Target, a DUF982 domain-containing protein from Hyphomicrobiales: MNHGRFDEPVTILVGMGFPARIENAMEAYALLQDWPALQRSGAHTLALNACKAGVAGDVDPETVRATLIAFARRNDILVENTGPLPHGTDAGAGSGRSSFP

Starting binder, a nanobody: QVQLQESGGGLVQPGGSLRLSCAASGFIISSANMSWVRQAPGEGREWVSYISMFNDDKYYADSVKGRFTIARDNVKNTLYLLMDSLKSDDTAVYYCARVRPGAGRRGNLDNFLVWGQGTQVTVSS

Predicted structure:
């Protein structure tokens, strides 16, 4: 349920470039397990293995969080500074916006 | 085998309503980022709506905000698009799609792992 809960969420850009708040190792594991094969790397392997260990209780949740941050930074999808997240905003709008507010 | 099957399209008058369904098999829809995309005759595909796998965060194109609602029923493993106040400009084939986890751009077809076959919506004025 709350296995491997992080002290602070990690916000990353997923899917069509929308923010996702990842709050625990289980959520991180689900994301990484479905990661496209052609985009998998050593950083993906490290993060996936850390998430597995975190869910099993073998690794501290903050270690999992740090590994996820490193993965997200390497893939240029980490959202730094957790300002207001778009929810029902123009972030999903047409031509004028990249991905998020 | 992973499959998506849309249904619920049809002919409707302007101002009318439709509910589109997208039945998923071979994966659990609550564990996936899902999207609706539409293609009007003679045009490219246009992103319509997106729902996040994590906390049901929902996003809409400006052209449909306030009129369309994306939702999912995890028991039936089905994604919905509730369309109200339909206009002739909404005439299109509507597709549901499973969206890859990595970041992409809204109009980029490479974002999508699995597509449905589509369902036709025609708003006749």
């Amino acid at each position: 349920m709350n296995h491997g809960r992080f002290d602070e969420p990690v916000t990353i850009l997923v899917g069509m470039g929308f923010p996702a708040r990842i709050e625990n190792a289980m959520e991180a594991y689900a994301l990484l397990q479905d990661w496209p094969a052609l985009q998998r790397s050593g950083a993906h392997t490290l993060a996936l293995n850390a998430c597995k260990a975190g869910v099993a209780g073998d690794v501290d949740p903050e270690t999992v969080r740090a590994t996820l941050i490193a993965f997200a930074r390497r893939n240029d999808i980490l959202v730094e500074n957790t300002g207001p997240l778009p929810h029902g905003t123009d972030a999903g709008a047409g031509s004028g916006r990249s991905s998020f507010p | 085998q992973v499959q998506l099957q849309e249904s619920g399209g049809g002919l409707v008058q302007p101002g009318g309503s439709l509910r589109l369904s997208c039945a998923a098999s071979g994966f659990i829809i609550s564990s996936a980022n899902m999207s609706w995309v539409r293609q009007a005759p003679g045009e490219g595909r246009e992103w319509v709506s997106y729902i996040s796998m994590f906390n049901d965060d929902k996003y809409y194109a400006d052209s449909v905000k306030g009129r369309f609602t994306i939702a999912r029923d995890n028991v039936k493993n089905t994604l919905y698009l509730l369309m109200d106040s339909l206009k002739s400009d909404d005439t299109a084939v509507y597709y549901c799609a499973r969206v890859r986890p990595g970041a992409g751009r809204r109009g980029n077809l490479d974002n999508f792992l699995v597509w449905g076959q589509g369902t036709q919506v025609t708003v006749s004025s």

The target site combined a strand-and-loop stretch, V14 to I22, with a largely helical region, M26 to Q39. The nanobody approached mainly through its CDR2 and CDR3 loops. Numbering is sequential along each chain, and residues belong to the binder unless marked as the target's. All structures and binding effects came from computation rather than experiment.

## Variant 1: V99->A

V99->A was predicted to cost affinity, leaving the start as the running best. In CDR3, V99 had rested against target G15, whereas the variant could not be placed reliably. Glycine has no side chain, so valine may have supplied the bulk needed to reach it.

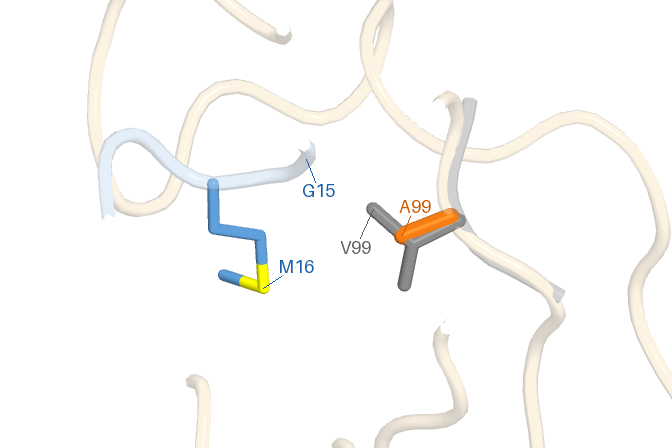
V99->A near target G15 and M16, with the old side chain gray, the new one orange and target residues blue. Only one of the repeated predictions is pictured each time, with dashes for its possible hydrogen bonds; the discussion ignores those that don't recur across predictions.

## Variant 2: R100->Y

The binder bearing R100->Y was modelled as engaging the target more tightly, and became the running best. Both CDR3 side chains touched target P36, but an aromatic face probably suited the proline ring better. The binder also shifted, bringing N111 against target G15 and into a hydrogen bond with target Q39.

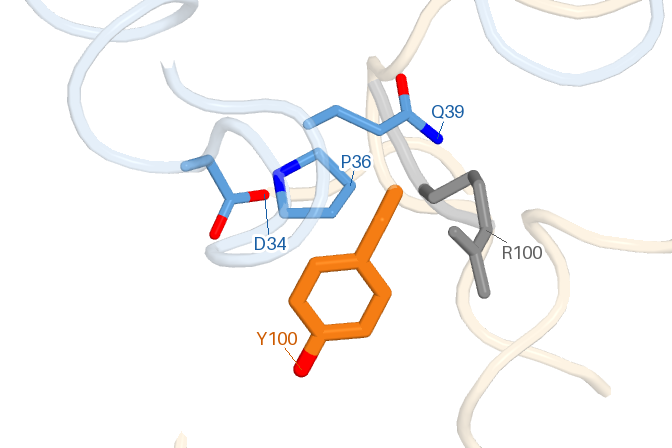
R100->Y beside target D34, P36 and Q39.

## Variant 3: N108->I

Once the binder acquired N108->I, the complex was expected to be less stable, and the swap was dropped. Isoleucine turned a glancing CDR3 contact with target M16 into real packing. However, the binder moved, and P101, G102 and A103 lost backbone hydrogen bonds to target G15 and Q39. New contacts from Y50 and R105 apparently did not compensate.

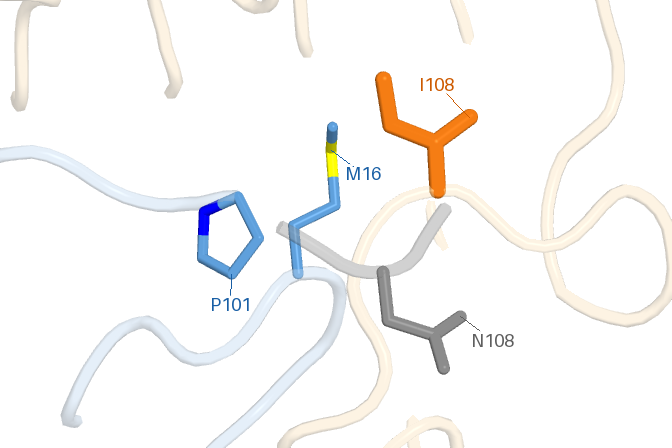
N108->I with the target's M16 and P101.

## Variant 4: Y50->V

In silico, Y50->V lowered affinity, so tyrosine stayed. This CDR2 ring had lain against target F18, and valine gave no dependable binding arrangement. A short, branched side chain probably could not replace a broad aromatic surface.

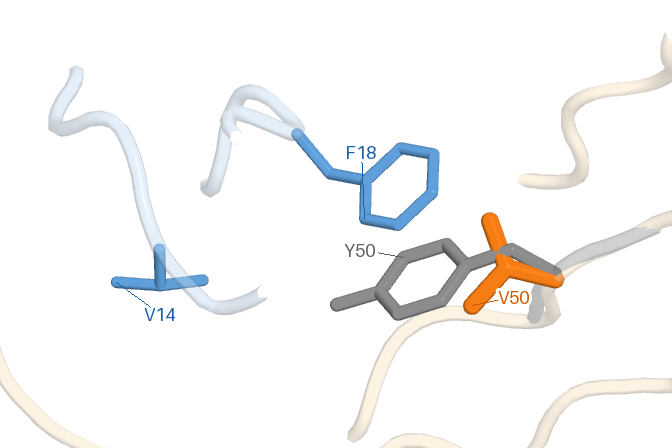
Y50->V near target V14 and F18.

## Variant 5: Y59->M

With Y59->M, the modelled complex seemed more loosely bound, and the swap was set aside. Y59 in CDR2 had contacted target F18 and P19, while the variant's placement was uncertain. Methionine is hydrophobic but flexible, which suggested that the flat ring mattered.

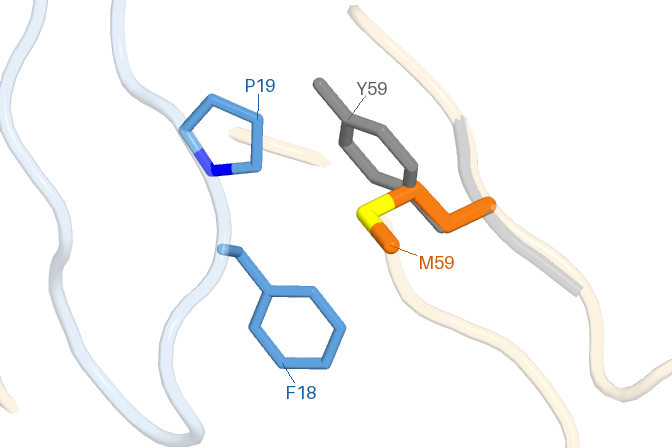
Y59->M beside target F18 and P19.

## Variant 6: N108->W

The prediction for N108->W was a loss in affinity, so asparagine remained. Tryptophan pressed against target M16, which asparagine had only grazed, but the binder shifted and P101, G102 and N111 lost hydrogen bonds to the target's G15 backbone. As with isoleucine, hydrophobic packing here seemed to come at the expense of polar pairing.

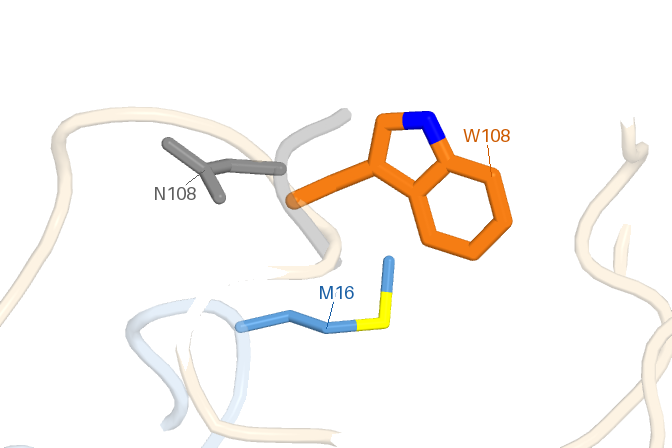
N108->W next to target M16.

## Variant 7: P101->I

The binder bearing P101->I was predicted to hold the target less tightly than the running best, and was discarded. P101 in CDR3 had nestled among target V14, L31, D34 and W35, with a backbone hydrogen bond to target G15. Isoleucine yielded no trustworthy complex, perhaps because it was too bulky for that space.

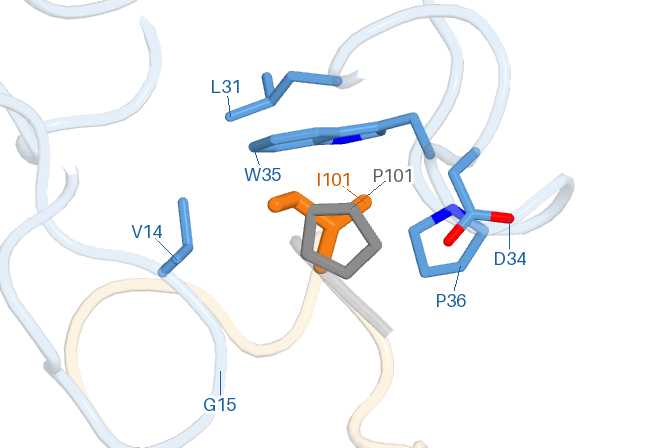
P101->I among target V14, G15, L31, D34, W35 and P36.

## Variant 8: G102->F

With G102->F in place, the complex was computed to be less stable, so glycine was retained. This CDR3 residue had paired backbone to backbone with target G15, whereas the variant had no well-defined placement. Phenylalanine may have crowded the site or disfavored a loop shape that glycine allowed.

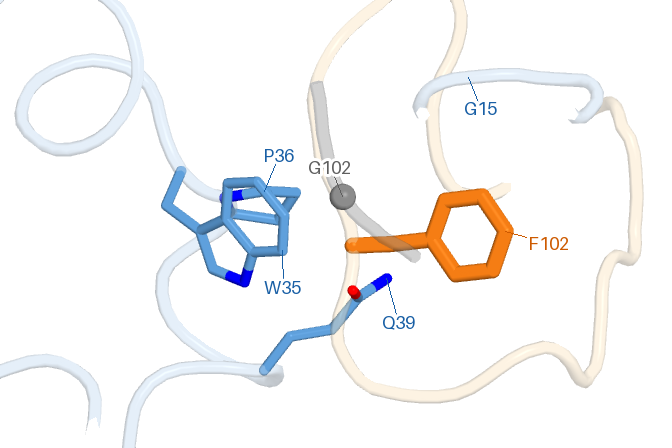
G102->F near target G15, W35, P36 and Q39.

## Variant 9: Y100->G

Y100->G reduced the computed affinity and was not kept. It removed the ring that had met target P36, leaving the binding geometry unresolved. Lost packing and a floppier loop could both have contributed.

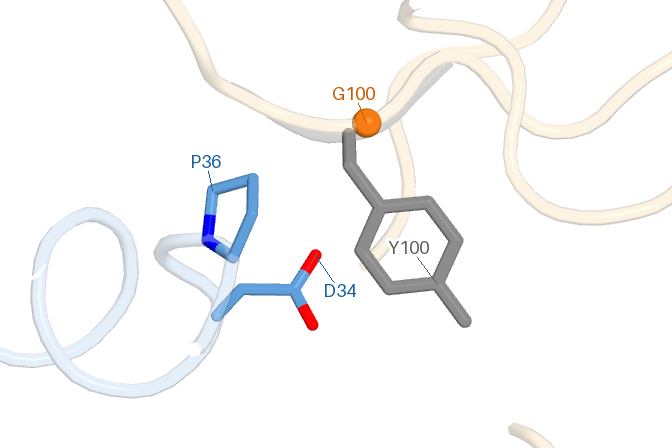
Y100->G beside target D34 and P36.

## Variant 10: N111->S

With N111->S, the predicted complex looked looser, and the running best stood. N111 in CDR3 had hydrogen-bonded to both the target's G15 backbone and its Q39. The variant could not be positioned with confidence; serine is also polar, but was probably too short to bridge those partners.

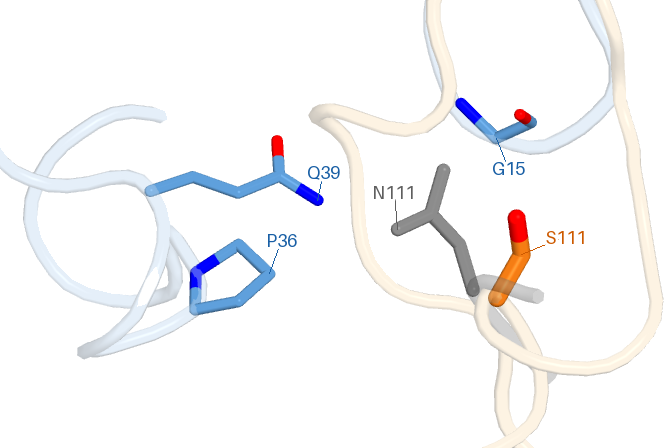
N111->S near target G15, P36 and Q39.

## Variant 11: S31->Y

S31->Y brought a large predicted gain in affinity and joined Y100 in the running best. Serine in CDR1 had made no lasting contact, whereas tyrosine reached A30 on the target helix. Covering that small nonpolar side chain plausibly helped. The binder also resettled, with M53 replacing F54 against target L31.

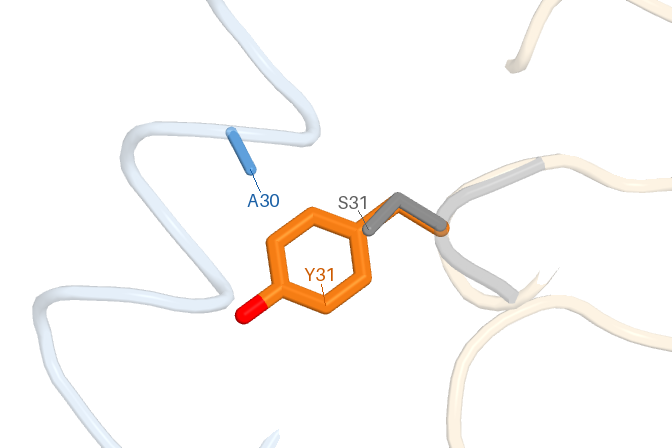
S31->Y next to target A30.

## Variant 12: Y50->I

The binder bearing Y50->I was modelled as gripping far less tightly than the running best, and was dropped. Tyrosine had by now spanned target M16 and F18; isoleucine reached only the latter. Despite new contacts elsewhere, the shifted binder lost V99 packing and the G102 hydrogen bond at target G15. Like valine, isoleucine seemed a poor substitute for the ring.

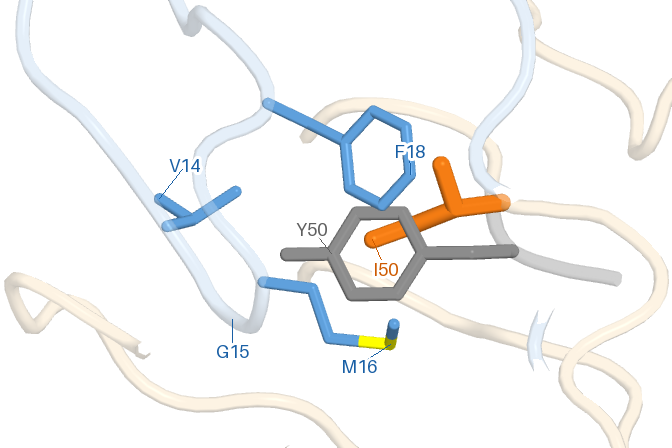
Y50->I among target V14, G15, M16 and F18.

## Variant 13: Y59->Q

After Y59->Q, the complex was expected to be far less stable, so tyrosine stayed. Glutamine kept contact with target F18 but not target P19. As the binder moved, hydrogen bonds from R106 to target M16 and from N111 to target Q39 disappeared. Neither flexible replacement, polar or nonpolar, appeared to match the ring.

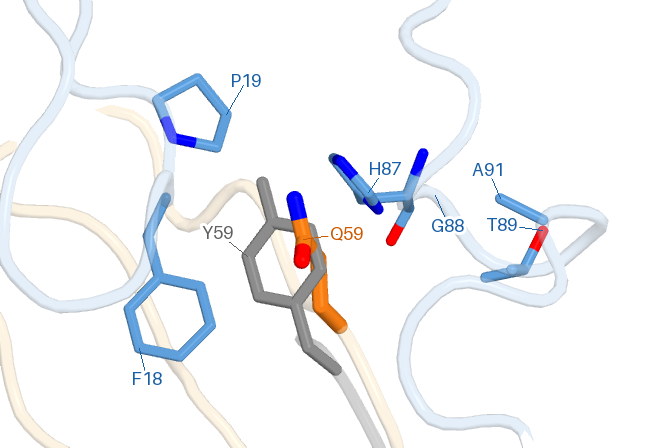
Y59->Q with target residues including F18 and P19.

## Variant 14: F54->M

In silico, F54->M lowered affinity sharply and was rejected. F54 in CDR2 had touched target I22, E27 and A30, of which methionine kept only E27. The binder shifted, and N111 lost its hydrogen bond to target Q39. The broad ring probably spanned strand and helix better than a slender chain could.

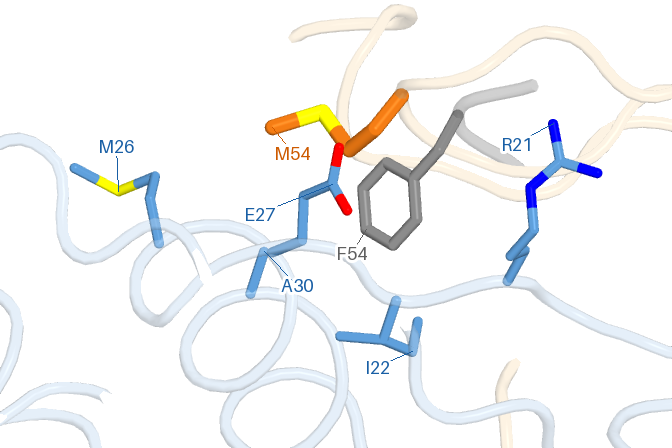
F54->M near target R21, I22, M26, E27 and A30.

## Variant 15: P101->A

With P101->A, the modelled complex seemed more tightly bound, and the swap was carried forward. Alanine still packed against target L31, D34 and W35, but its backbone hydrogen-bonded to target D34 in place of target G15. R106 also gained a hydrogen bond to the target's G17 backbone. Alanine offers the backbone NH that proline lacks, and its small size may explain why it fared differently from isoleucine.

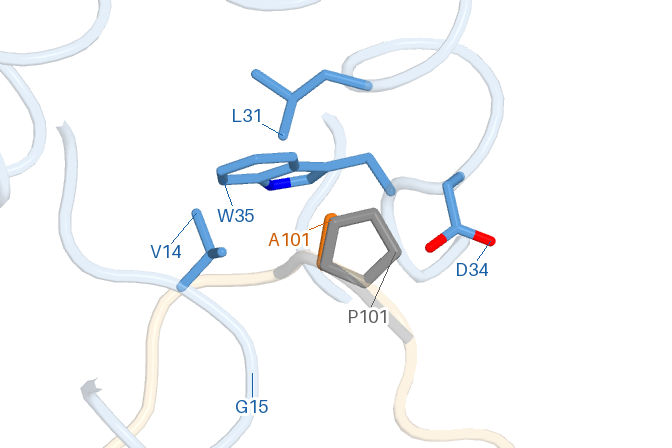
P101->A among target V14, G15, L31, D34 and W35.

## Variant 16: F54->V

The computed verdict on F54->V was a loss in affinity, so phenylalanine remained. Packing against target I22, E27 and A30 gave way to faint contacts. M53 and Y59 gained packing as the binder shifted, but Y50 and S52 lost hydrogen bonds to the target backbone. Valine presumably lacked the ring's reach.

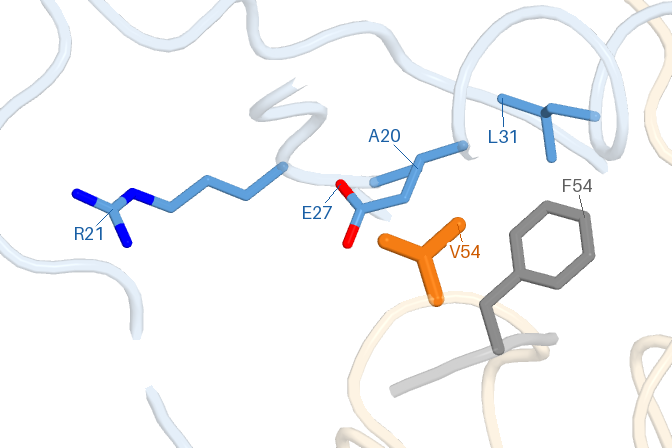
F54->V near target A20, R21, E27 and L31.

## Variant 17: R106->F

The binder bearing R106->F was predicted to bind less tightly than the running best, and was not kept. In CDR3, phenylalanine preserved backbone pairing with target M16 and contact with target F18, and added packing against that methionine. However, arginine's hydrogen bond to the target's G17 backbone vanished, which may have outweighed the extra nonpolar contact.

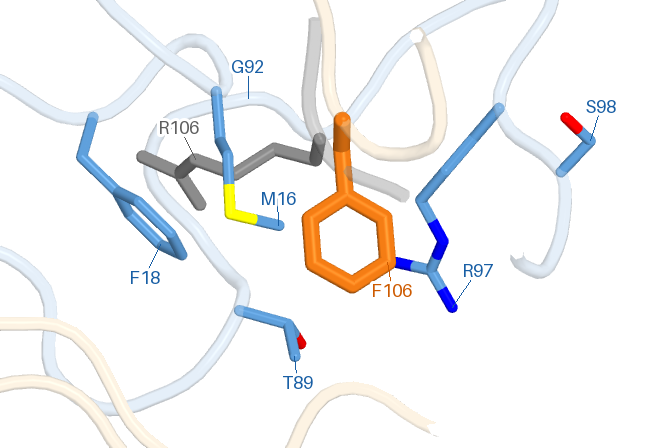
R106->F with target residues including M16 and F18.

## The overall best

The best design carried S31->Y, R100->Y and P101->A, and was predicted to bind far better than the start, with a confidently modelled interface.

Final sequence: QVQLQESGGGLVQPGGSLRLSCAASGFIISYANMSWVRQAPGEGREWVSYISMFNDDKYYADSVKGRFTIARDNVKNTLYLLMDSLKSDDTAVYYCARVYAGAGRRGNLDNFLVWGQGTQVTVSS

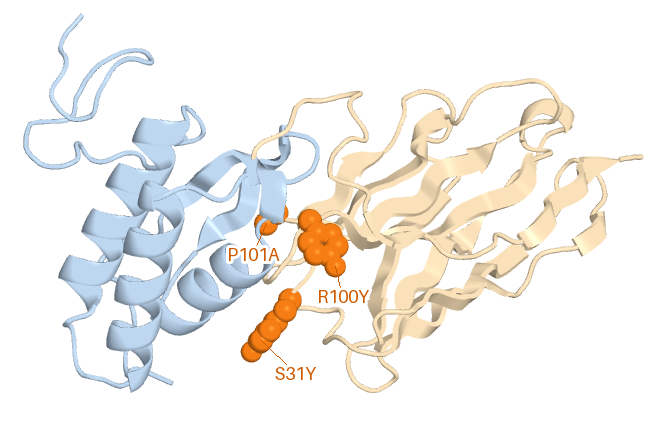
The final complex, with the target pale blue, the binder pale orange and side chains that differ from the start as orange spheres.

## What the target wanted

The predictions favored aromatic rings at binder positions 50 and 59 around target F18, at 54 between the target's strand and helix, and at 100 against target P36. Every non-aromatic alternative tried there ranked lower. Tyrosine was also strongly favored at 31, although its contact with target A30 was not among those in the final model.

In CDR3, the predictions favored a close fit and hydrogen bonding: valine at 99, small residues at 101 and 102, arginine at 106 to reach the target backbone, and asparagine at 111 to bridge target G15 and Q39. The salt bridge from R98 to target D34 and the packing of W47 and F112 against target M16 appeared in both the starting and final designs, but went untested.

They disfavored trimming 99 or 111, adding bulk at 101 or 102, and placing large hydrophobic side chains at 106 or 108, where extra packing against target M16 came with lost hydrogen bonds.